# Nanobody mutations against the PH domain of anillin-like protein 3

The target is the pleckstrin homology (PH) domain of anillin-like protein 3 from *Caenorhabditis elegans*.

Target sequence: DMEYRGFLHILHDSASPLERAKKVPIWHKYWSLLHRGAILFWSTPQEEVHEKVPIFQIDLTKCTNNSIEESREMSQGAEHEFHIELLIDQDPDLIEKRRVILAAESSDHLNSWLSAINDTLD

The site spans several strands and their neighboring loops, and the binder is a nanobody of 117 residues.

Starting nanobody: EVQLVESGGGLVQPGRSLTLSCAASGFAFEFFVMGWYRQAPGKQRELVAAIFETNAKYADSVKGRFTISRDNAKNSIYLQMNSLRPEDTALYYCAAEFWLFSAINYWGQGTQVTVSS

Co-folded model of the target and the binder:
Amino acid sequence: DMEYRGFLHILHDSASPLERAKKVPIWHKYWSLLHRGAILFWSTPQEEVHEKVPIFQIDLTKCTNNSIEESREMSQGAEHEFHIELLIDQDPDLIEKRRVILAAESSDHLNSWLSAINDTLD
Amino acid sequence: EVQLVESGGGLVQPGRSLTLSCAASGFAFEFFVMGWYRQAPGKQRELVAAIFETNAKYADSVKGRFTISRDNAKNSIYLQMNSLRPEDTALYYCAAEFWLFSAINYWGQGTQVTVSS
């Protein structure tokens, strides 16, 4: 079972969860573990070491990309030049796929994540 | 592994009450918007109620009849459904959305509620 771990940044929307508000893209950093077809996310490495329940996870078996490639596109604020885009099919009865945009601490780390994710996809 | 397990559905007479439960695991429950959605045959899935911390939101069609509640110690949400009507008949789904996302992360399998006639 291949594992890879490190920090990943996810591009989020800061809109109020129960009220519509002006959406502002923000990057949030997580300690991340690729394990058995999913990426698990925590706030800190210590949370993983102490076996806390992950904050959330992304099930890569629901990813509809054939392969994942590095994307270069300036986000608002230009914090992360290079990122990976995942298209997740959350429910076969729903039409919309969820886009998840990931960045890493460096180009080398992003390439390592990209390789690990692509190996998991097949 | 993430699980959302609904229970409490069934067949009830119009005007009666029913309580649905959803037990969650595999994620940090307190940081999620939890909700109930429903889907009647041939219709689109629609929001019934959602709750984040102590704040709740309801669909207009259920306001004053349904109450959503949350118990972080039990990683659970509930839907108290009063004054049930035949048009409330649907498959009811538990859903979870991390508060920083703008889309549902996880769906349950659903529990059927049938209001006779």

The target's strands contribute residues including Ile10, His12, Ile55, Phe56, Gln57 and Arg98, while its loops supply Asp13, Ser14, Pro17, Leu18 and Gln90, among others. All structures here are computed, and every gain, loss or tie is an estimate rather than a measurement.

Each round mutates the incumbent, meaning the best design so far. Residues belong to the nanobody unless identified as the target's, and CDR1 to CDR3 are its binding loops. Numbering is sequential along each chain and follows no antibody scheme.

## Round 1: Tyr106His

In CDR3, Tyr106 hydrogen-bonds to the backbone of target Gln57. Is Tyr106His predicted to improve binding, or to be a liability?

Result: It is a predicted liability. The variant cannot be placed confidently on the target. Histidine can form hydrogen bonds, but it may be too short to make this one.

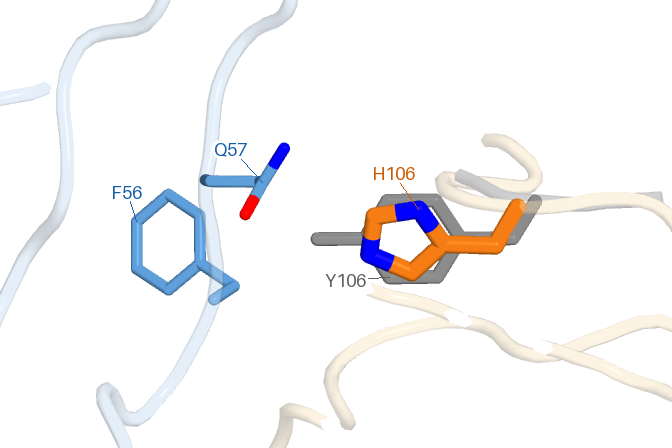
Tyr106His beside target Phe56 and Gln57, with the old side chain in gray, the new one in orange and target residues in blue. Only one of the repeated predictions is pictured each time, with dashes for its possible hydrogen bonds; the text follows the consensus of the predictions, so the two can differ.

## Round 2: Phe32Asn

Phe32, in CDR1, rests against target Phe56. Does Phe32Asn strengthen or weaken the modelled complex?

Result: It weakens the modelled complex, and no reliable arrangement emerges. A small, polar amide is probably a poor substitute for a ring lying against another ring.

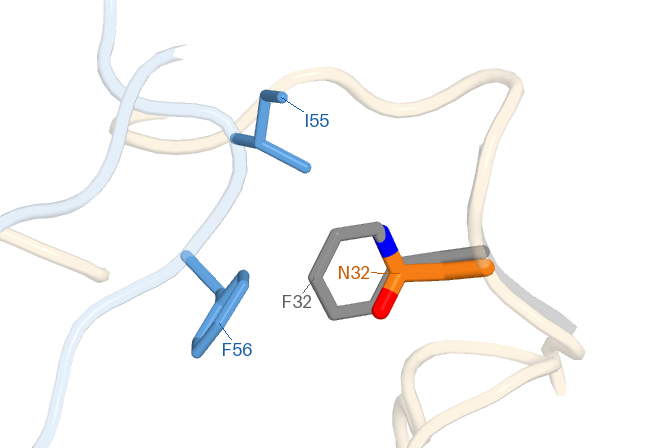
Phe32Asn with target Ile55 and Phe56.

## Round 3: Phe101Gly

Phe101, in CDR3, touches target His12, Phe56 and Arg98. Which better describes the Phe101Gly variant: a stronger predicted binder than the incumbent, or a weaker one?

Result: A weaker predicted binder, whose position on the target is uncertain. Glycine removes the whole side chain, which likely costs packing and makes the loop more flexible.

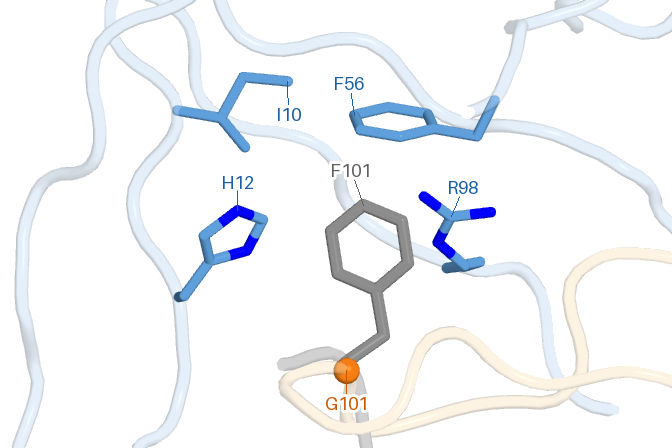
Phe101Gly laid onto the earlier design's pose, with target Ile10, His12, Phe56 and Arg98.

## Round 4: Phe32Leu

Phe32Leu replaces the CDR1 ring that meets target Phe56 with a branched hydrocarbon. Can you tell whether it improves or worsens computed binding?

Result: It worsens computed binding, leaving no dependable structure to inspect. Since asparagine also falls short here, the position seems to need the size or flat face of a ring, beyond hydrophobicity alone.

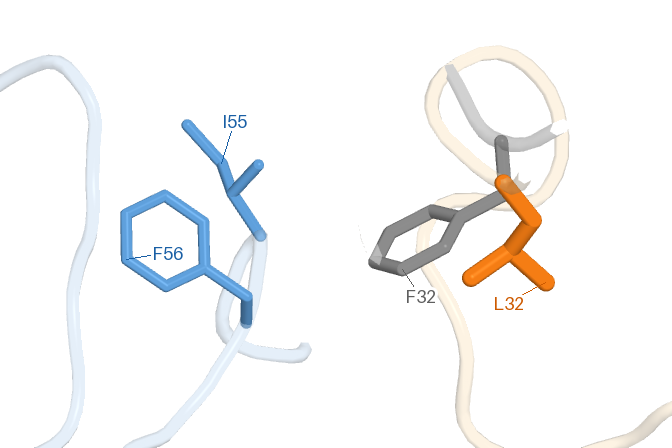
Phe32Leu with target Ile55 and Phe56.

## Round 5: Phe52Tyr

In CDR2, Phe52 lies against target Pro17 and Leu18. Is Phe52Tyr expected to improve binding, or to be a liability?

Result: Neither; the prediction is about neutral, and Phe52 stays. Tyrosine touches the same target residues, suggesting that the shared ring does the work and the hydroxyl adds little.

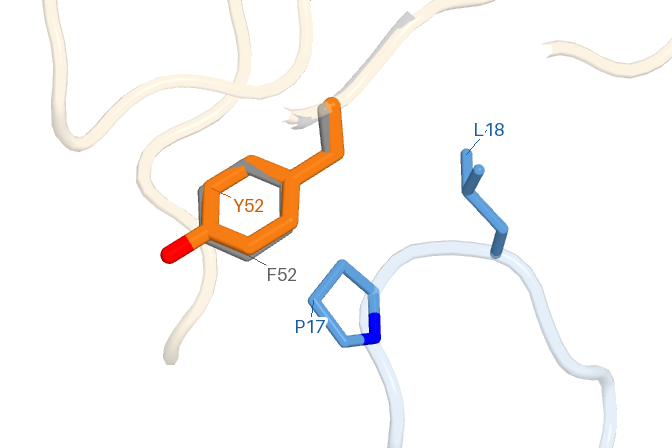
Phe52Tyr beside target Pro17 and Leu18.

## Round 6: Tyr106Ala

Tyr106Ala removes the CDR3 ring and the hydroxyl that bonds to the backbone of target Gln57. Does it strengthen or weaken the predicted complex?

Result: It weakens the predicted complex, and the binding geometry becomes unclear. With histidine and alanine both behind tyrosine, a hydrogen-bonding group held at full reach appears useful, though the ring's bulk may also count.

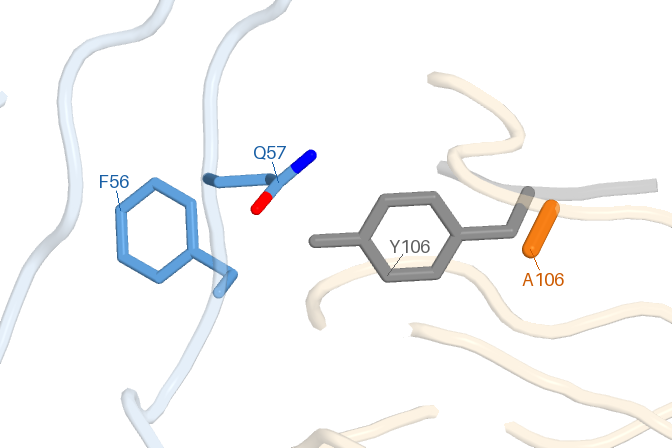
Tyr106Ala with target Phe56 and Gln57.

## Round 7: Ile104Leu

Ile104, in CDR3, uses its backbone to hydrogen-bond to target Gln90. Is the Ile104Leu variant modelled as a stronger binder than the incumbent, or a weaker one?

Result: A far stronger binder in the model, and it becomes the incumbent. Leu104 packs against target Phe56 instead of bonding to target Gln90. Phe101 trades target Phe56 for target Val100, the Ser102 backbone bonds to target Asp13, and Val33 reaches target Leu18.

Leucine is the same size as isoleucine but branches one carbon farther from the backbone. That shape may fit the target's ring better and let the surrounding loop settle differently.

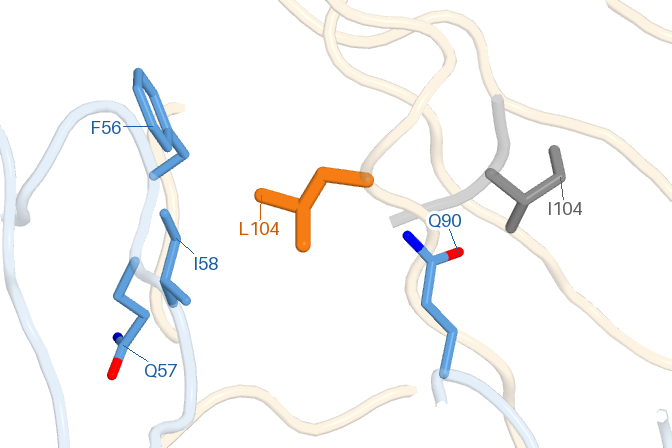
Ile104Leu, with the old binder laid onto the new pose, near target Phe56, Gln57, Ile58 and Gln90.

## Round 8: Phe98His

In the new incumbent, Phe98 of CDR3 contacts target His12, Ile55 and Phe56. Does Phe98His improve or worsen predicted binding?

Result: It greatly worsens predicted binding, and no trustworthy placement is found. Histidine keeps a ring, but a smaller, more polar one that probably suits the hydrophobic surface of target Ile55 and Phe56 poorly.

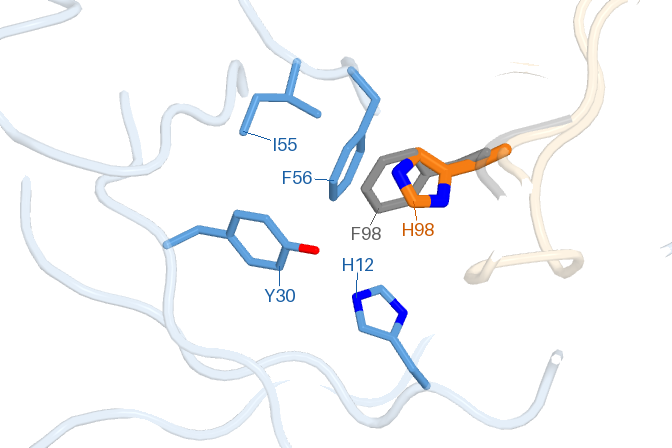
Phe98His with target His12, Tyr30, Ile55 and Phe56.

## Round 9: Ala103Asp

Ala103, in CDR3, touches target Arg98 and makes a backbone hydrogen bond to target Gln90. Does Ala103Asp improve computed binding, or is it a liability?

Result: It is a large computed liability. Asp103 touches and hydrogen-bonds to target His12, and its backbone bonds to target Arg98. Other CDR3 residues gain contacts too, but Ala28, Phe32 and Phe52 lose their packing against target Ile55, Phe56 and Leu18, respectively. Accommodating a charge here may shift the nanobody at a cost that the new bonds cannot repay.

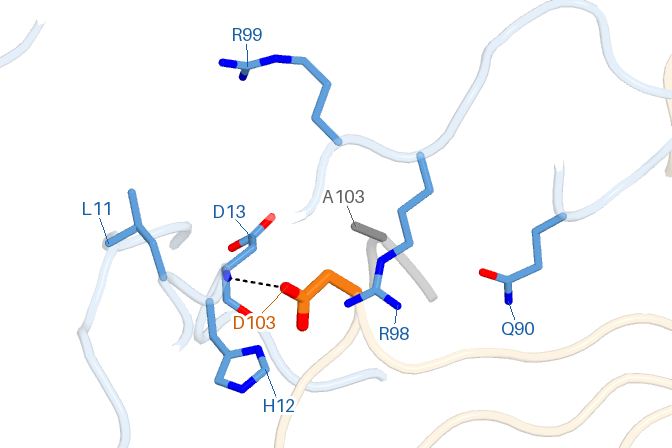
Ala103Asp among target His12, Asp13, Gln90, Arg98 and Arg99.

## Round 10: Leu100Gly

Leu100, in CDR3, leans on target His12 and His28 and shares a backbone hydrogen bond with target Asp13. Does Leu100Gly strengthen or weaken the modelled complex?

Result: It does neither; modelled binding is about the same, and Leu100 stays. Glycine loses the packing but keeps the backbone bond, which seems sufficient in this incumbent.

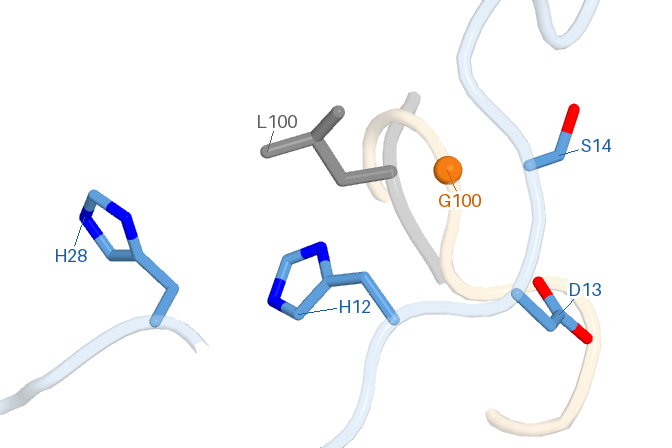
Leu100Gly with target His12, Asp13, Ser14 and His28.

## Round 11: Ala28Gly

Ala28, in CDR1, bonds backbone to backbone with target Pro54 and Ile55 and packs against the latter. Would you expect Ala28Gly to give a stronger binder than the incumbent, or a weaker one?

Result: A weaker one, by prediction. The backbone bonds survive, but position 28 loses its packing. Phe31 now touches target Ile55, while Val33 leaves target Pro17. Alanine's methyl group may both fill a small space and steady the backbone.

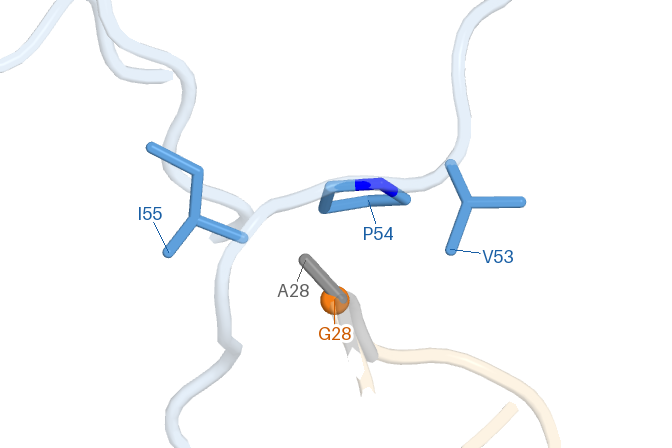
Ala28Gly beside target Val53, Pro54 and Ile55.

## Round 12: Phe52Tyr

With Leu104 in place, Phe52 of CDR2 packs against target Leu18. Can you tell whether Phe52Tyr improves or worsens predicted binding in this setting?

Result: Neither; the prediction again looks neutral, so the incumbent stands. Tyr52 touches target Pro17 and Leu18. Glu97 gains a salt bridge, and Trp99 a backbone bond, to target Arg20, while Val33 and Lys57 lose contact with target Leu18. These changes may roughly cancel.

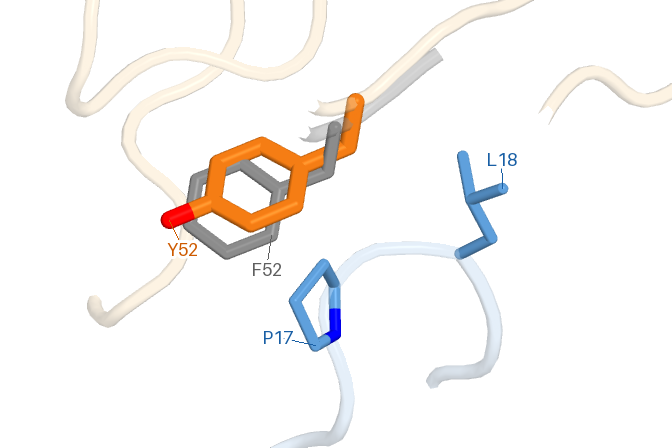
Phe52Tyr with target Pro17 and Leu18.

## Round 13: Glu97Lys

Glu97, in CDR3, sits against target Pro17. Does the charge reversal Glu97Lys improve modelled binding, or is it a liability?

Result: It is a severe liability in the model, with no credible docked arrangement. The proline contact alone does not explain this. Lysine might be repelled by target Arg20, which pairs with Glu97 in the round 12 variant, or might disturb the shape of CDR3.

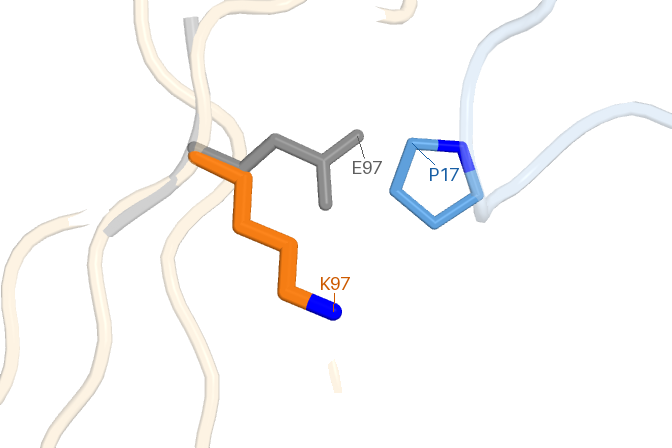
Glu97Lys laid onto the earlier design's pose, beside target Pro17.

## Round 14: Ala28Leu

Ala28Leu enlarges the CDR1 residue that touches target Ile55 and bonds to the backbone of target Pro54 and Ile55. Does it strengthen or weaken the computed complex?

Result: It weakens the computed complex, although Leu28 keeps those contacts. In CDR3, Leu100 and Ser102 lose backbone bonds to target Asp13, and target His12 gains a bond from the Leu100 backbone but loses Phe98. Extra bulk may nudge the whole nanobody. Taken with round 11, this suggests that alanine is close to the preferred size.

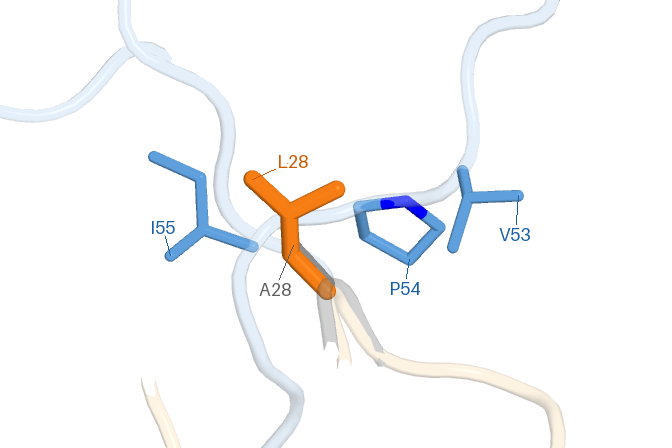
Ala28Leu with target Val53, Pro54 and Ile55.

## Round 15: Phe27Val

Phe27, in CDR1, only grazes the target from Val53 to Phe56. Which better describes the Phe27Val variant: a stronger predicted binder than the incumbent, or a weaker one?

Result: A much weaker predicted binder, with no well-defined position on the target. Such light contacts do not account for so large a loss. The ring may instead support the fold of CDR1, positioning its neighbor Ala28.

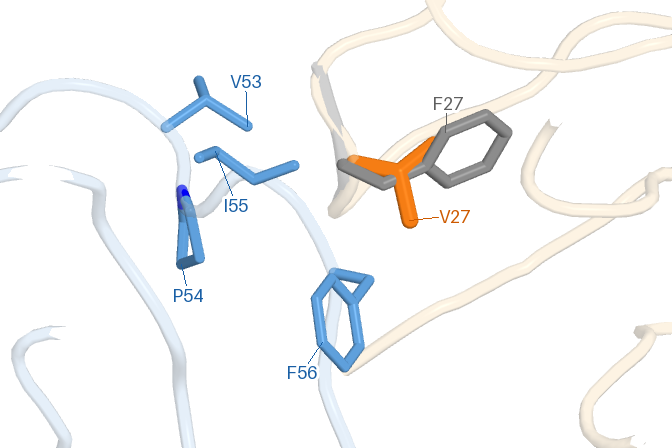
Phe27Val near target Val53, Pro54, Ile55 and Phe56.

## Round 16: Phe101Ile

In the incumbent's CDR3, Phe101 contacts target Ile10, His12 and Val100. Does Phe101Ile improve or worsen modelled binding?

Result: It improves modelled binding and joins Leu104 in the new incumbent. Ile101 keeps target Ile10 and His12 and exchanges target Val100 for target Phe56. Val33 loses target Leu18, and Phe98 loses target His12. Given glycine's result in round 3, this position seems to need hydrophobic bulk, with a compact, branched side chain fitting better than a ring when Leu104 is present.

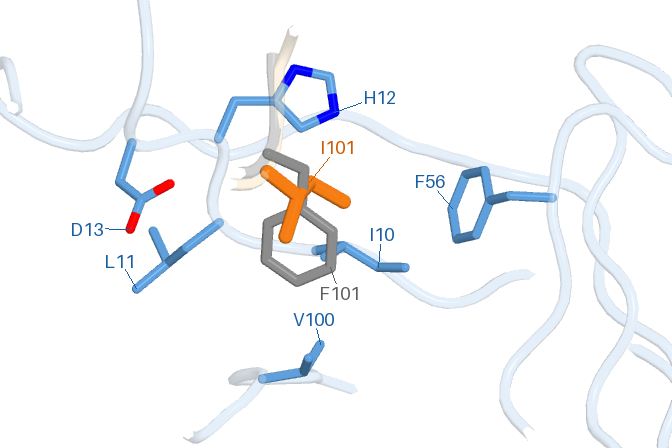
Phe101Ile among target Ile10, His12, Phe56 and Val100.

## Round 17: Leu100Gly

Now next to Ile101, Leu100 packs against target His12 and bonds backbone to backbone with target Asp13 and Ser14. Is Leu100Gly predicted to improve binding here, or to be a liability?

Result: It is a major predicted liability. Gly100 retains only the bond with target Asp13. Gly26 and Trp99 lose backbone bonds to target Gln57 and Ser14, respectively, and Ile101 leaves target Phe56, although Phe98 and Leu104 gain packing.

The same mutation is neutral in round 10, and the two backgrounds differ only at position 101. With isoleucine there, the loop may depend more on residue 100 to hold its shape.

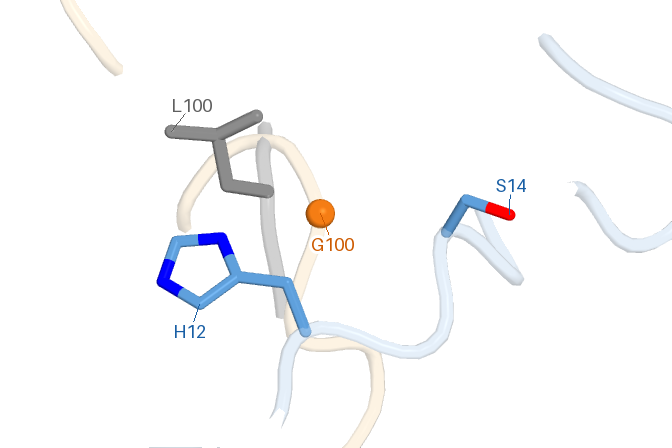
Leu100Gly beside target His12 and Ser14.

## Round 18: Leu100Lys

Leu100Lys puts a long, charged side chain at the same CDR3 position, where leucine meets target His12, Asp13 and Ser14. Does it strengthen or weaken the predicted complex?

Result: It does neither; predicted binding is about equal, and Leu100 stays. Lys100 preserves the packing and the backbone bonds. Lys57, Trp99 and Ser102 add contacts with target Leu18, Ser16 and Arg98, respectively, without evident benefit. Lysine's hydrocarbon stem probably stands in for leucine, as glycine cannot.

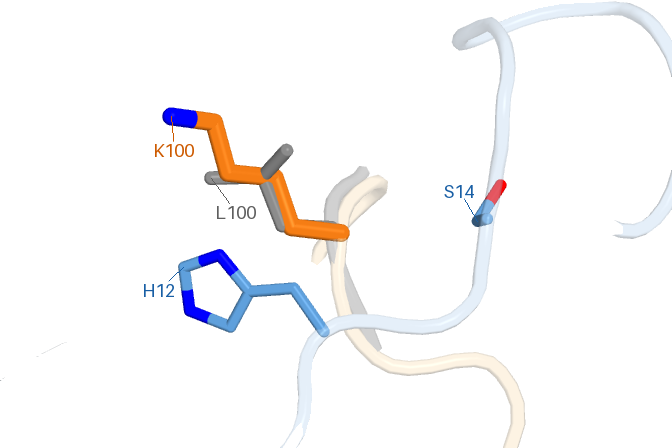
Leu100Lys with target His12 and Ser14.

## The final design

The best design overall is the round 16 variant, Phe101Ile/Ile104Leu. Its predicted binding is far better than that of the starting nanobody, and its interface is modelled with moderate confidence.

Final sequence: EVQLVESGGGLVQPGRSLTLSCAASGFAFEFFVMGWYRQAPGKQRELVAAIFETNAKYADSVKGRFTISRDNAKNSIYLQMNSLRPEDTALYYCAAEFWLISALNYWGQGTQVTVSS

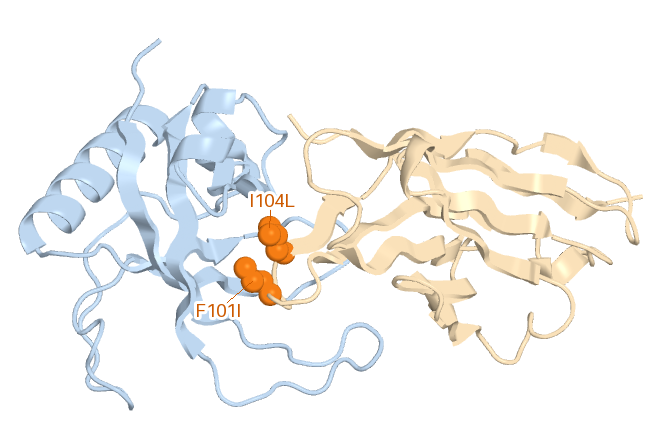
The whole final complex, with the target in pale blue, the nanobody in pale orange and the Phe101Ile/Ile104Leu side chains as orange spheres.

## What this target wants from a binder

The predictions favor a hydrophobic cluster around target Phe56, built from phenylalanines at binder positions 32 and 98, isoleucine at 101 and leucine at 104. Shape matters within this cluster, since even isoleucine and leucine rank far apart at 104.

Around it, they favor alanine at 28 for backbone pairing with target Pro54 and Ile55, phenylalanine at 27, glutamate at 97, and tyrosine at 106 to reach the backbone of target Gln57. Position 100 accepts leucine or lysine against target His12, and position 52 accepts phenylalanine or tyrosine against target Pro17 and Leu18. Framework Arg45 forms modelled salt bridges with target Asp91 and Asp93, though no round tests their value.

The predictions argue against smaller or more polar replacements for the rings at 27, 32, 98 and 106, glycine or leucine at 28, lysine at 97 and aspartate at 103. They also disfavor glycine at 101, and at 100 once Ile101 is present, so a mutation tolerated in one design needs checking again when its neighbor changes.